Researcher: The target is a PepSY domain-containing protein from Sphingomonadales, possibly just one domain of it. The binder is a nanobody, numbered sequentially along its chain.

Target: MRLMMIGAALCAFAATPALADRPGRGWIPVGALAKVIERQGYHMTKVEADDGHWEGEMTKAGRVYDFHADPRTGRLTKVERDYD

Starting nanobody: EVQLVESGGGLVQPGGSLRLSCAASGRTDDILTMAWFRQAPGQEREFVAGIVLYDDRTLYADSVRGRFTNSRDNSKNTLYLQMNSLRAEDTAVYYCAANEKVDAERLVRPSDVDYWGQGTLVTVSS

Modelled complex:
């Protein structure tokens, strides 16, 4: 069945992001978070709601960083370089 | 590599003040937090004060809150610790610390520090 093969391939895409939580009440929107991160000199490349905060990846000067951010203010609460 | 050099330690009377400096040099672009720790004889190194460099957010140990103030010179990679109302129990070697990460739980742990200075002695005695 050609449909079964297509369906199986499509399911592989969904499993990875499904670990993310949903934003809670009063969280700033992703666009506002991106602006806060830009003001700190970083460029946001990935973001998800997880474990009660915004988290993801961002770049600066060719370096990749993992971050956590306060859900209501977007203030960075964890930043660590992600080494290749 | 990052080099940290403390200065400003000395002998002071109880109730007096001192200002410590920590000059950072080398590959400082990757430093995201700096902190002060102290160690009294026979004791383990303990967190005193920390600062996140990109927004100047500060954290203080309860024993020094209201008496000590972290600050820095934005132009010189220098961290300061203003110590007021000094007490005998503040006598210790004070160490500057720097980290390539921001994480409040790891900031206060000596084992999680990326770079240490050599220390400067503060003696509070009448």
């Amino acid at each position: 069945m050609r449909l079964m093969m297509i369906g199986a391939a499509l399911c592989a895409f969904a499993a990875t992001p499904a670990l993310a939580d949903r934003p809670g009440r009063g969280w700033i929107p992703v666009g506002a978070l991106a602006k806060v991160i830009e003001r700190q000199g970083y460029h946001m490349t990935k973001v998800e709601a997880d474990d009660g905060h915004w988290e993801g990846e961002m770049t600066k000067a060719g370096r990749v960083y993992d971050f956590h951010a306060d859900p209501r203010t977007g203030r960075l609460t964890k930043v660590e370089r992600d080494y290749d | 590599e990052v080099q940290l050099v403390e200065s400003g330690g000395g002998l002071v009377q109880p109730g007096g003040s001192l200002r410590l400096s920590c000059a950072a040099s080398g590959r400082t672009d990757d430093i995201l937090t700096m902190a002060w720790f102290r160690q009294a004889p026979g004791q383990e190194r303990e967190f005193v004060a920390g600062i996140v460099l990109y927004d100047d957010r500060t954290l203080y140990a309860d024993s020094v809150r209201g008496r000590f103030t972290n600050s820095r010179d934005n132009s010189k990679n220098t961290l300061y610790l203003q110590m007021n109302s000094l007490r005998a129990e503040d006598t210790a070697v004070y160490y500057c610390a720097a980290n390539e990460k921001v994480d409040a739980e790891r900031l206060v742990r000596p084992s999680d520090v990326d770079y240490w200075g050599q220390g400067t002695l503060v003696t509070v005695s009448s």

Where is the site?

Modeller: Mostly on the target's strands, notably Thr77 to Arg81, plus nearby loop and helix residues. The nanobody's CDR3 hydrogen-bonds backbone to backbone with target Val79, CDR2 lies against target Arg75 and Leu76, and CDR1 reaches target Arg63 and Val79. Every structure and outcome here is computed, with no binding measurements behind it.

Researcher: Each step mutates the incumbent, the best nanobody so far. Compare R57Y/L107D with the starting design: which binds more tightly?

Modeller: The variant, by prediction, so it becomes the incumbent. In CDR2, Tyr57 keeps the packing on target Arg75 without Arg57's like charge, plausibly relieving repulsion. Position 107 in CDR3 makes no lasting contact either way. Binder Ala104 gains a backbone hydrogen bond to target Thr77 and binder Glu105 engages target His68, while binder Arg106 loses its salt bridge to target Glu80. Neither mutation can take sole credit.

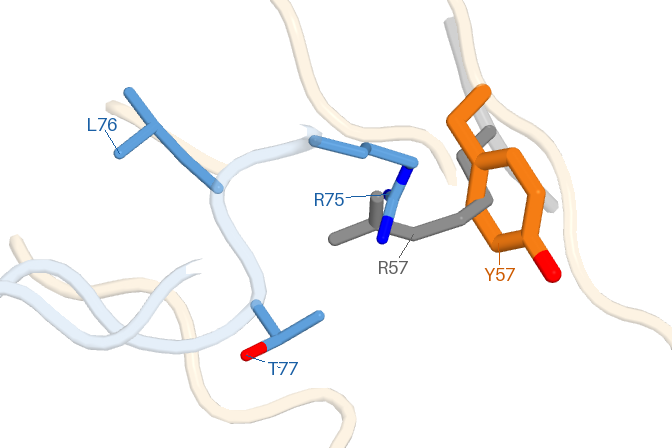
R57Y near target Arg75, Leu76 and Thr77, with the old side chain gray, the new one orange and target residues blue. Each close-up shows one of several predicted models, with close polar atoms joined by dashes; a bond that most other predictions lack is treated as absent in the text.

Researcher: Would E105Q in CDR3 help or hurt?

Modeller: Neither, really, in the prediction. Glu105 hydrogen-bonds to target His68 and Thr77, whereas neutral glutamine only grazes target His53 and His68. Those bonds seem dispensable, but a tie leaves the incumbent in place.

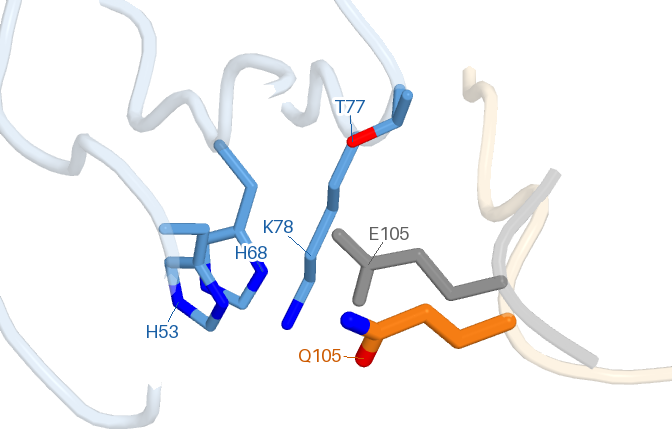
E105Q beside target His53, His68 and Thr77.

Researcher: Can D30E/L32G in CDR1 out-bind the incumbent?

Modeller: No, it is predicted to fall far short. Glu30 keeps the salt bridge to target Arg63 and adds one to target Arg81, but Gly32 gives up leucine's packing on target Val79. That lost hydrophobic contact is the likelier cause, though the mutations come together.

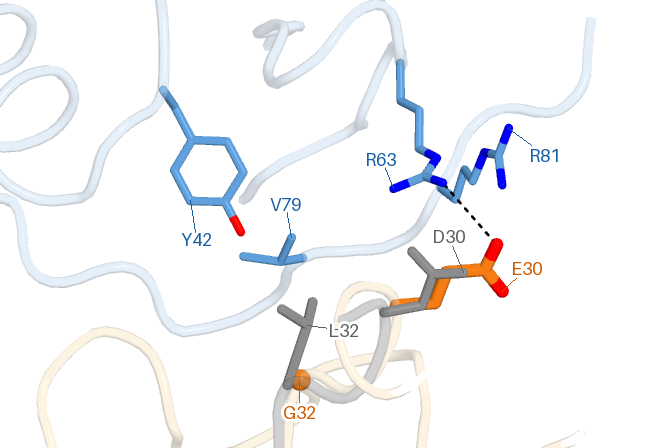
D30E/L32G with target Arg63, Val79 and Arg81.

Researcher: Which binds more tightly, V102P in CDR3 or the incumbent?

Modeller: The incumbent is predicted to, by far. Val102 packs on target Val79 and hydrogen-bonds to its backbone, while the variant finds no reliable placement. Proline lacks an amide hydrogen and restricts the backbone, which probably spoils this pairing.

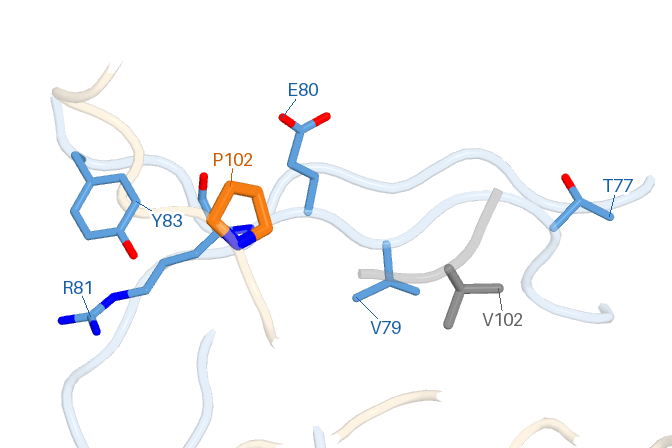
V102P overlaid on the earlier pose, near target Thr77, Val79 and Glu80.

Researcher: Does D55T in CDR2 help or hurt?

Modeller: It hurts predicted binding badly. Asp55 forms a salt bridge with target Arg75, whereas threonine merely brushes target Gln40. Binder Tyr54 also loses its hydrogen bond to the target's Leu76 backbone and its packing on Val79, so the charge pair may steady the loop.

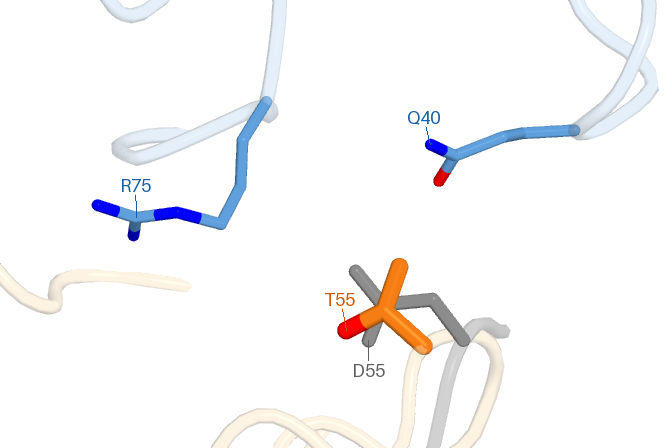
D55T with target Gln40 and Arg75.

Researcher: Can D103S in CDR3 beat the incumbent?

Modeller: No, it is modelled as far weaker, with no dependable pose. Asp103 only skims target Thr77 and Lys78, so its contacts don't explain this. It might shape the loop or complement the lysine's charge.

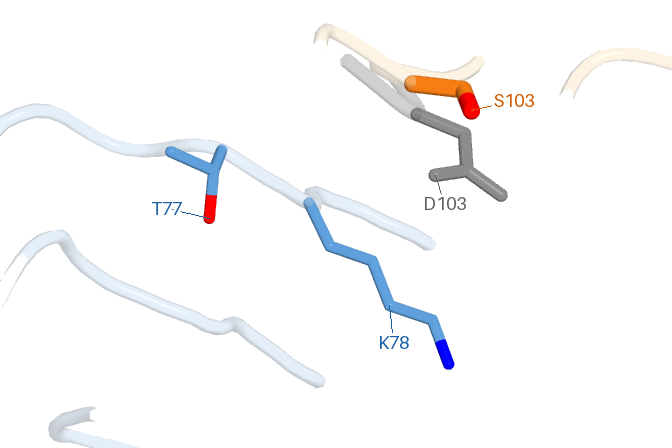
D103S near target Thr77 and Lys78.

Researcher: Set V52E in CDR2 against the incumbent: which is tighter?

Modeller: The incumbent, by a wide computed margin. Val52 hardly meets target Arg75, and although glutamate could in principle pair with arginine, the variant has no convincing pose. Perhaps valine supports the loop in a way a charged residue cannot.

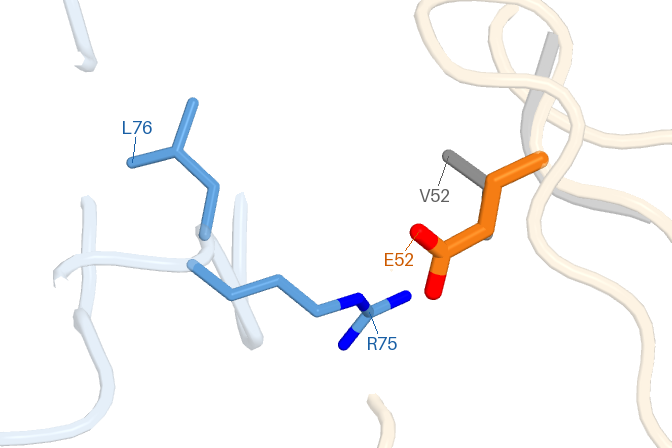
V52E overlaid on the earlier pose, near target Arg75 and Leu76.

Researcher: Would L32Q/V102K help or hurt?

Modeller: Hurt, heavily, according to the prediction. Binder Leu32 and Val102 both pack on target Val79, and with polar replacements no pose is trustworthy. Stripping that hydrophobic cover, or bringing a positive charge near target Lys78, could be responsible.

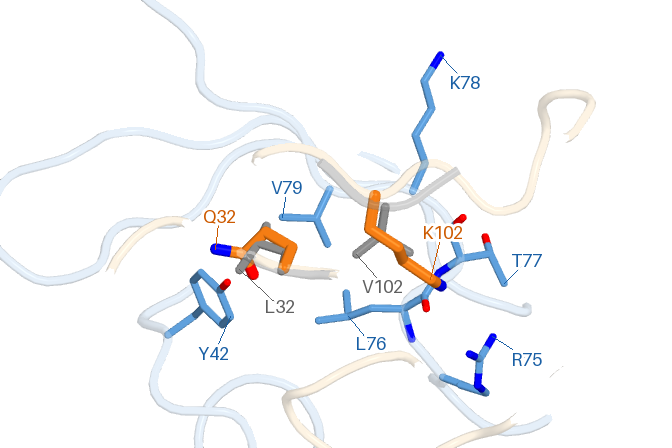
L32Q/V102K overlaid on the earlier pose, near target Lys78 and Val79.

Researcher: Can L32K/Y54F out-bind the incumbent?

Modeller: No, it is a predicted tie, and neither mutation is kept. Lys32 still packs on target Val79 and adds target Tyr65, presumably through its hydrocarbon stem. Phe54 retains tyrosine's packing on target Gln40, Leu76 and Val79 without the hydrogen bond to Leu76, suggesting the hydroxyl is optional.

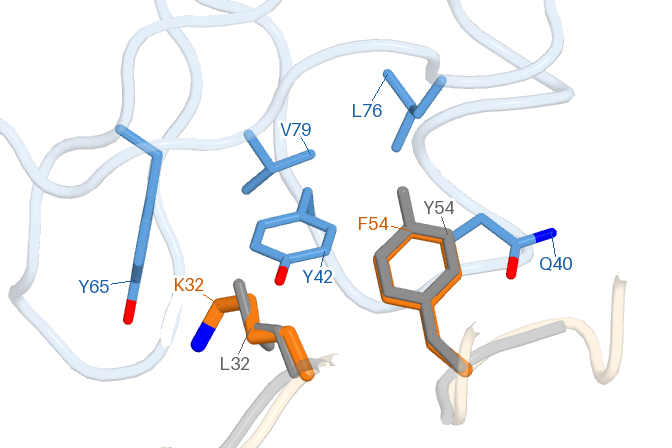
L32K/Y54F with target Gln40, Tyr65, Leu76 and Val79.

Researcher: Between V102T/E105Q and the incumbent, which binds better?

Modeller: The incumbent is expected to. Thr102 keeps the backbone bond to target Val79 but loses the packing, and Gln105 has no persistent contact. Since E105Q alone ties, the likely cost is swapping a valine methyl for a polar hydroxyl.

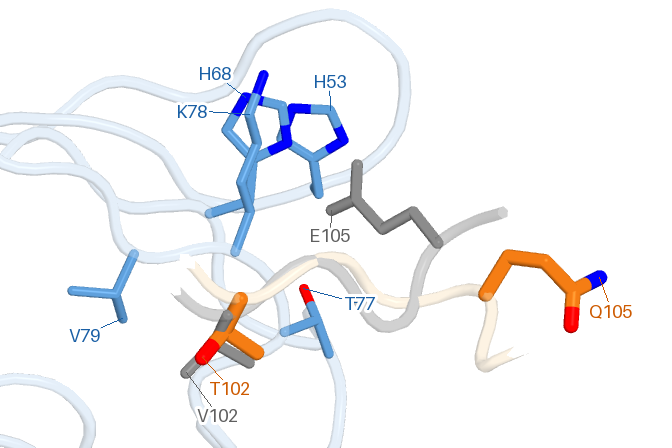
V102T/E105Q with target His68, Thr77 and Val79.

Researcher: Is D55A a help or a hindrance?

Modeller: A predicted hindrance, though milder than D55T. Alanine just grazes target Gln40, and the salt bridge to target Arg75 disappears, as does binder Tyr54's bond to target Leu76. A new hydrogen bond from binder Tyr57 to that arginine apparently cannot compensate.

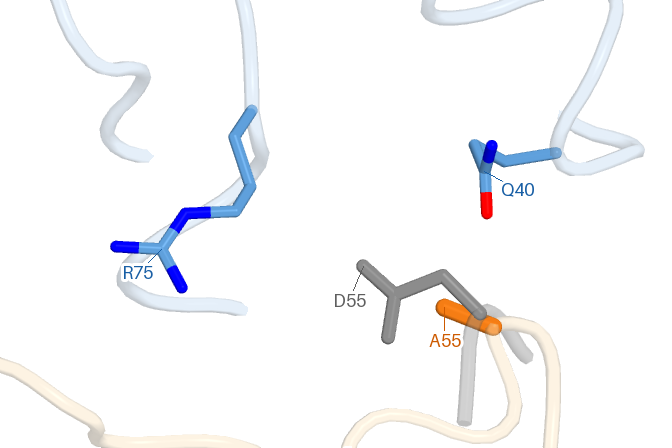
D55A with target Gln40 and Arg75.

Researcher: Can D103T/E105L outdo the incumbent?

Modeller: No, its computed binding is far poorer, with no credible pose. It removes the aspartate near target Lys78 and the glutamate bonded to target His68 and Thr77. The result with D103S makes position 103 suspect, but leucine's share is unknown.

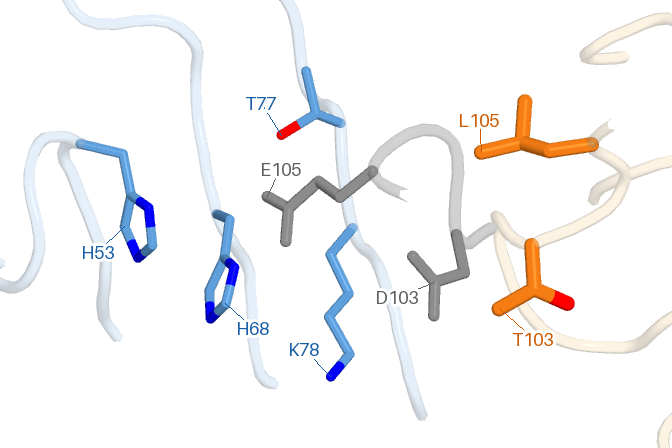
D103T/E105L overlaid on the earlier pose, near target His68, Thr77 and Lys78.

Researcher: Compare D55L/E105R with the incumbent: which holds more tightly?

Modeller: The incumbent, by a large predicted gap; the variant cannot be placed reliably. Leucine cannot replace the salt bridge to target Arg75, and arginine reverses the charge near target His68 and Lys78. Either could contribute.

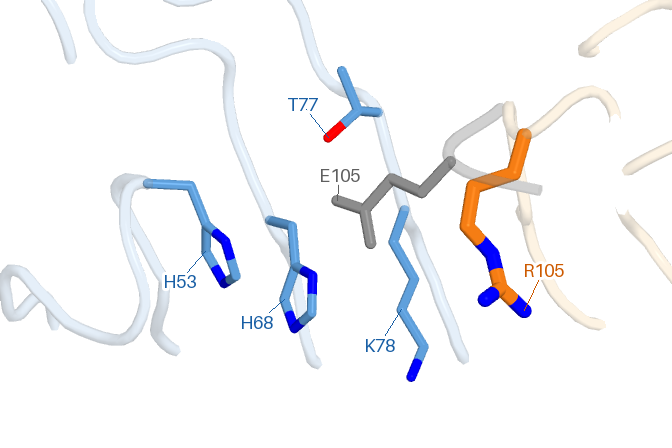
E105R near target His68, Thr77 and Lys78.

Researcher: Would D30Q help or hurt?

Modeller: Neither, as modelled, so Asp30 stays. Glutamine trades the salt bridge with target Arg63 for hydrogen bonds to Arg63 and Arg81. Binder Asp29 picks up the salt bridge, which may explain the tolerance.

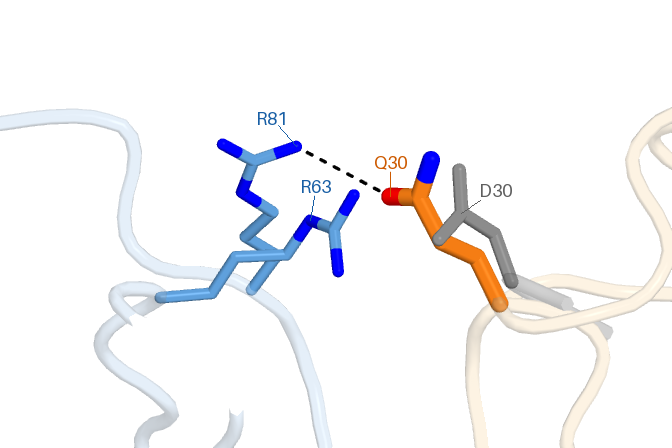
D30Q with target Arg63 and Arg81.

Researcher: Can E105T out-bind the incumbent?

Modeller: No, they are predicted to tie, and Glu105 stays. The shorter threonine loses the contacts with target His68 and Thr77, while binder Asp103 gains packing on target Lys78. Again, glutamate's hydrogen bonds look nonessential.

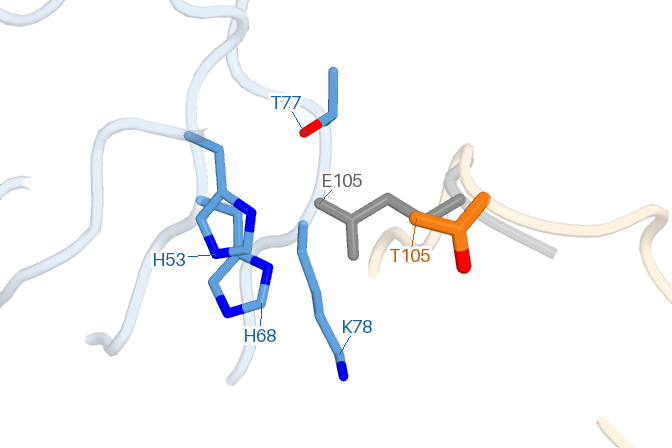
E105T near target His68, Thr77 and Lys78.

Researcher: Which binds more tightly, A104L in CDR3 or the incumbent?

Modeller: The variant is predicted to, and it takes over. Like alanine, leucine packs on target Thr77 and bonds to its backbone, and now binder Asp103 and Glu105 also pack on target Lys78. The larger hydrophobic side chain may seat the loop more snugly.

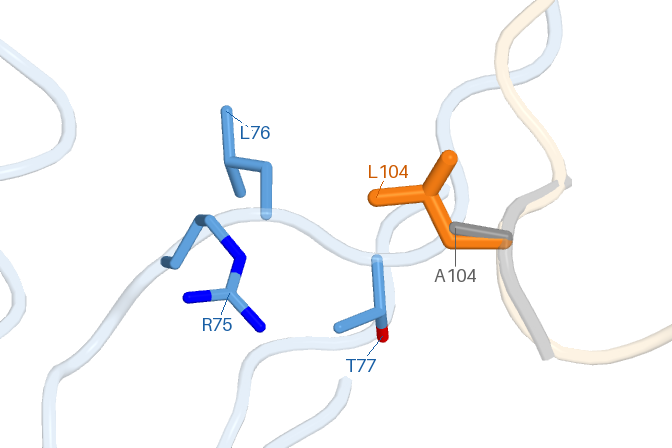
A104L with target Arg75, Leu76 and Thr77.

Researcher: Does D103P help or hurt?

Modeller: It hurts severely, by prediction. Aspartate's packing on target Lys78 gives way to a faint touch on target Thr77, and binder Leu104 loses both its backbone bond and its packing there. Proline probably distorts the loop, though serine's result suggests that losing aspartate is itself costly.

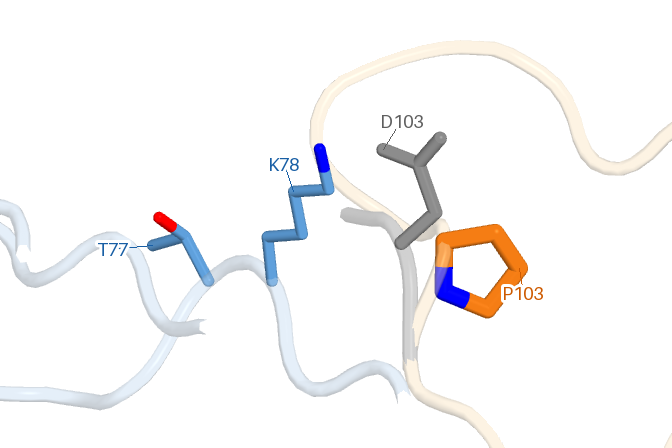
D103P with target Thr77 and Lys78.

Researcher: Can L32Y beat the incumbent?

Modeller: No, it is expected to bind far more weakly. Tyrosine keeps the packing on target Val79 and adds packing and a hydrogen bond with target Tyr65, but the pose shifts and binder Glu105 comes off target Lys78. The rigid ring may be too bulky where flexible lysine appears to fit.

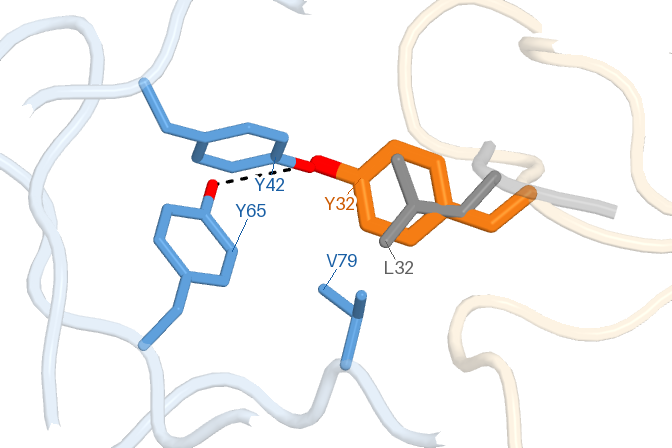
L32Y with target Tyr42, Tyr65 and Val79.

Researcher: Compare Y54I with the incumbent: which is tighter?

Modeller: The variant, in the prediction, so it becomes the incumbent. Isoleucine packs on the same target residues as tyrosine: Gln40, Tyr42, Leu76 and Val79. The contacts don't explain the gain, though a compact, branched side chain may suit this largely hydrophobic patch.

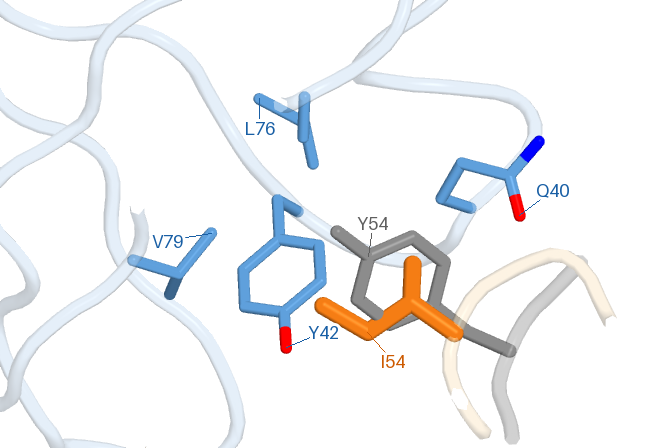
Y54I with target Gln40, Tyr42, Leu76 and Val79.

Researcher: Which design is best overall?

Modeller: The one carrying Y54I/R57Y/A104L/L107D. It has a confidently modelled interface and is predicted to bind far better than the start.

Final nanobody: EVQLVESGGGLVQPGGSLRLSCAASGRTDDILTMAWFRQAPGQEREFVAGIVLIDDYTLYADSVRGRFTNSRDNSKNTLYLQMNSLRAEDTAVYYCAANEKVDLERDVRPSDVDYWGQGTLVTVSS

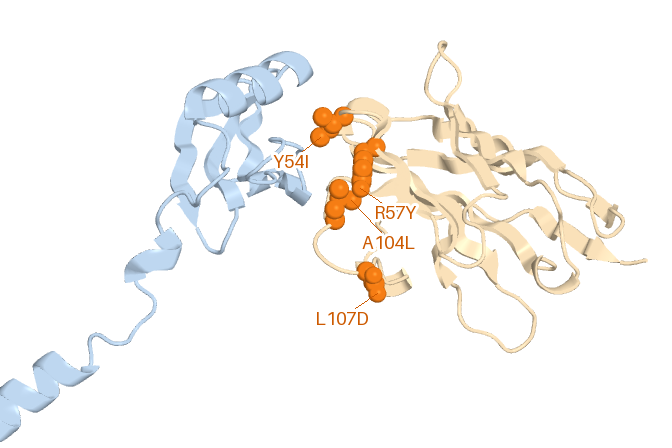
The final complex, with the target pale blue, the binder pale orange and side chains that differ from the start as orange spheres.

Researcher: What does this target want from a binder?

Modeller: The predictions favor backbone pairing with its strand, from binder Val102 to target Val79 and binder Leu104 to target Thr77, both with hydrophobic side chains. Around target Val79 they favor moderate aliphatic bulk, from binder Leu32 and Ile54. Target Arg75 suits an acid at binder position 55 and, less certainly, tyrosine rather than arginine at 57. Binder Asp103 and Val52 are worth keeping despite their modest contacts, whereas positions 30 and 105 tolerate some neutral polar replacements.

They disfavor proline at binder positions 102 and 103, tyrosine at 32, glutamate at 52 and losing the acid at 55. Glycine at 32 and polar side chains at 102 also look unfavorable, though those appear only in paired mutations.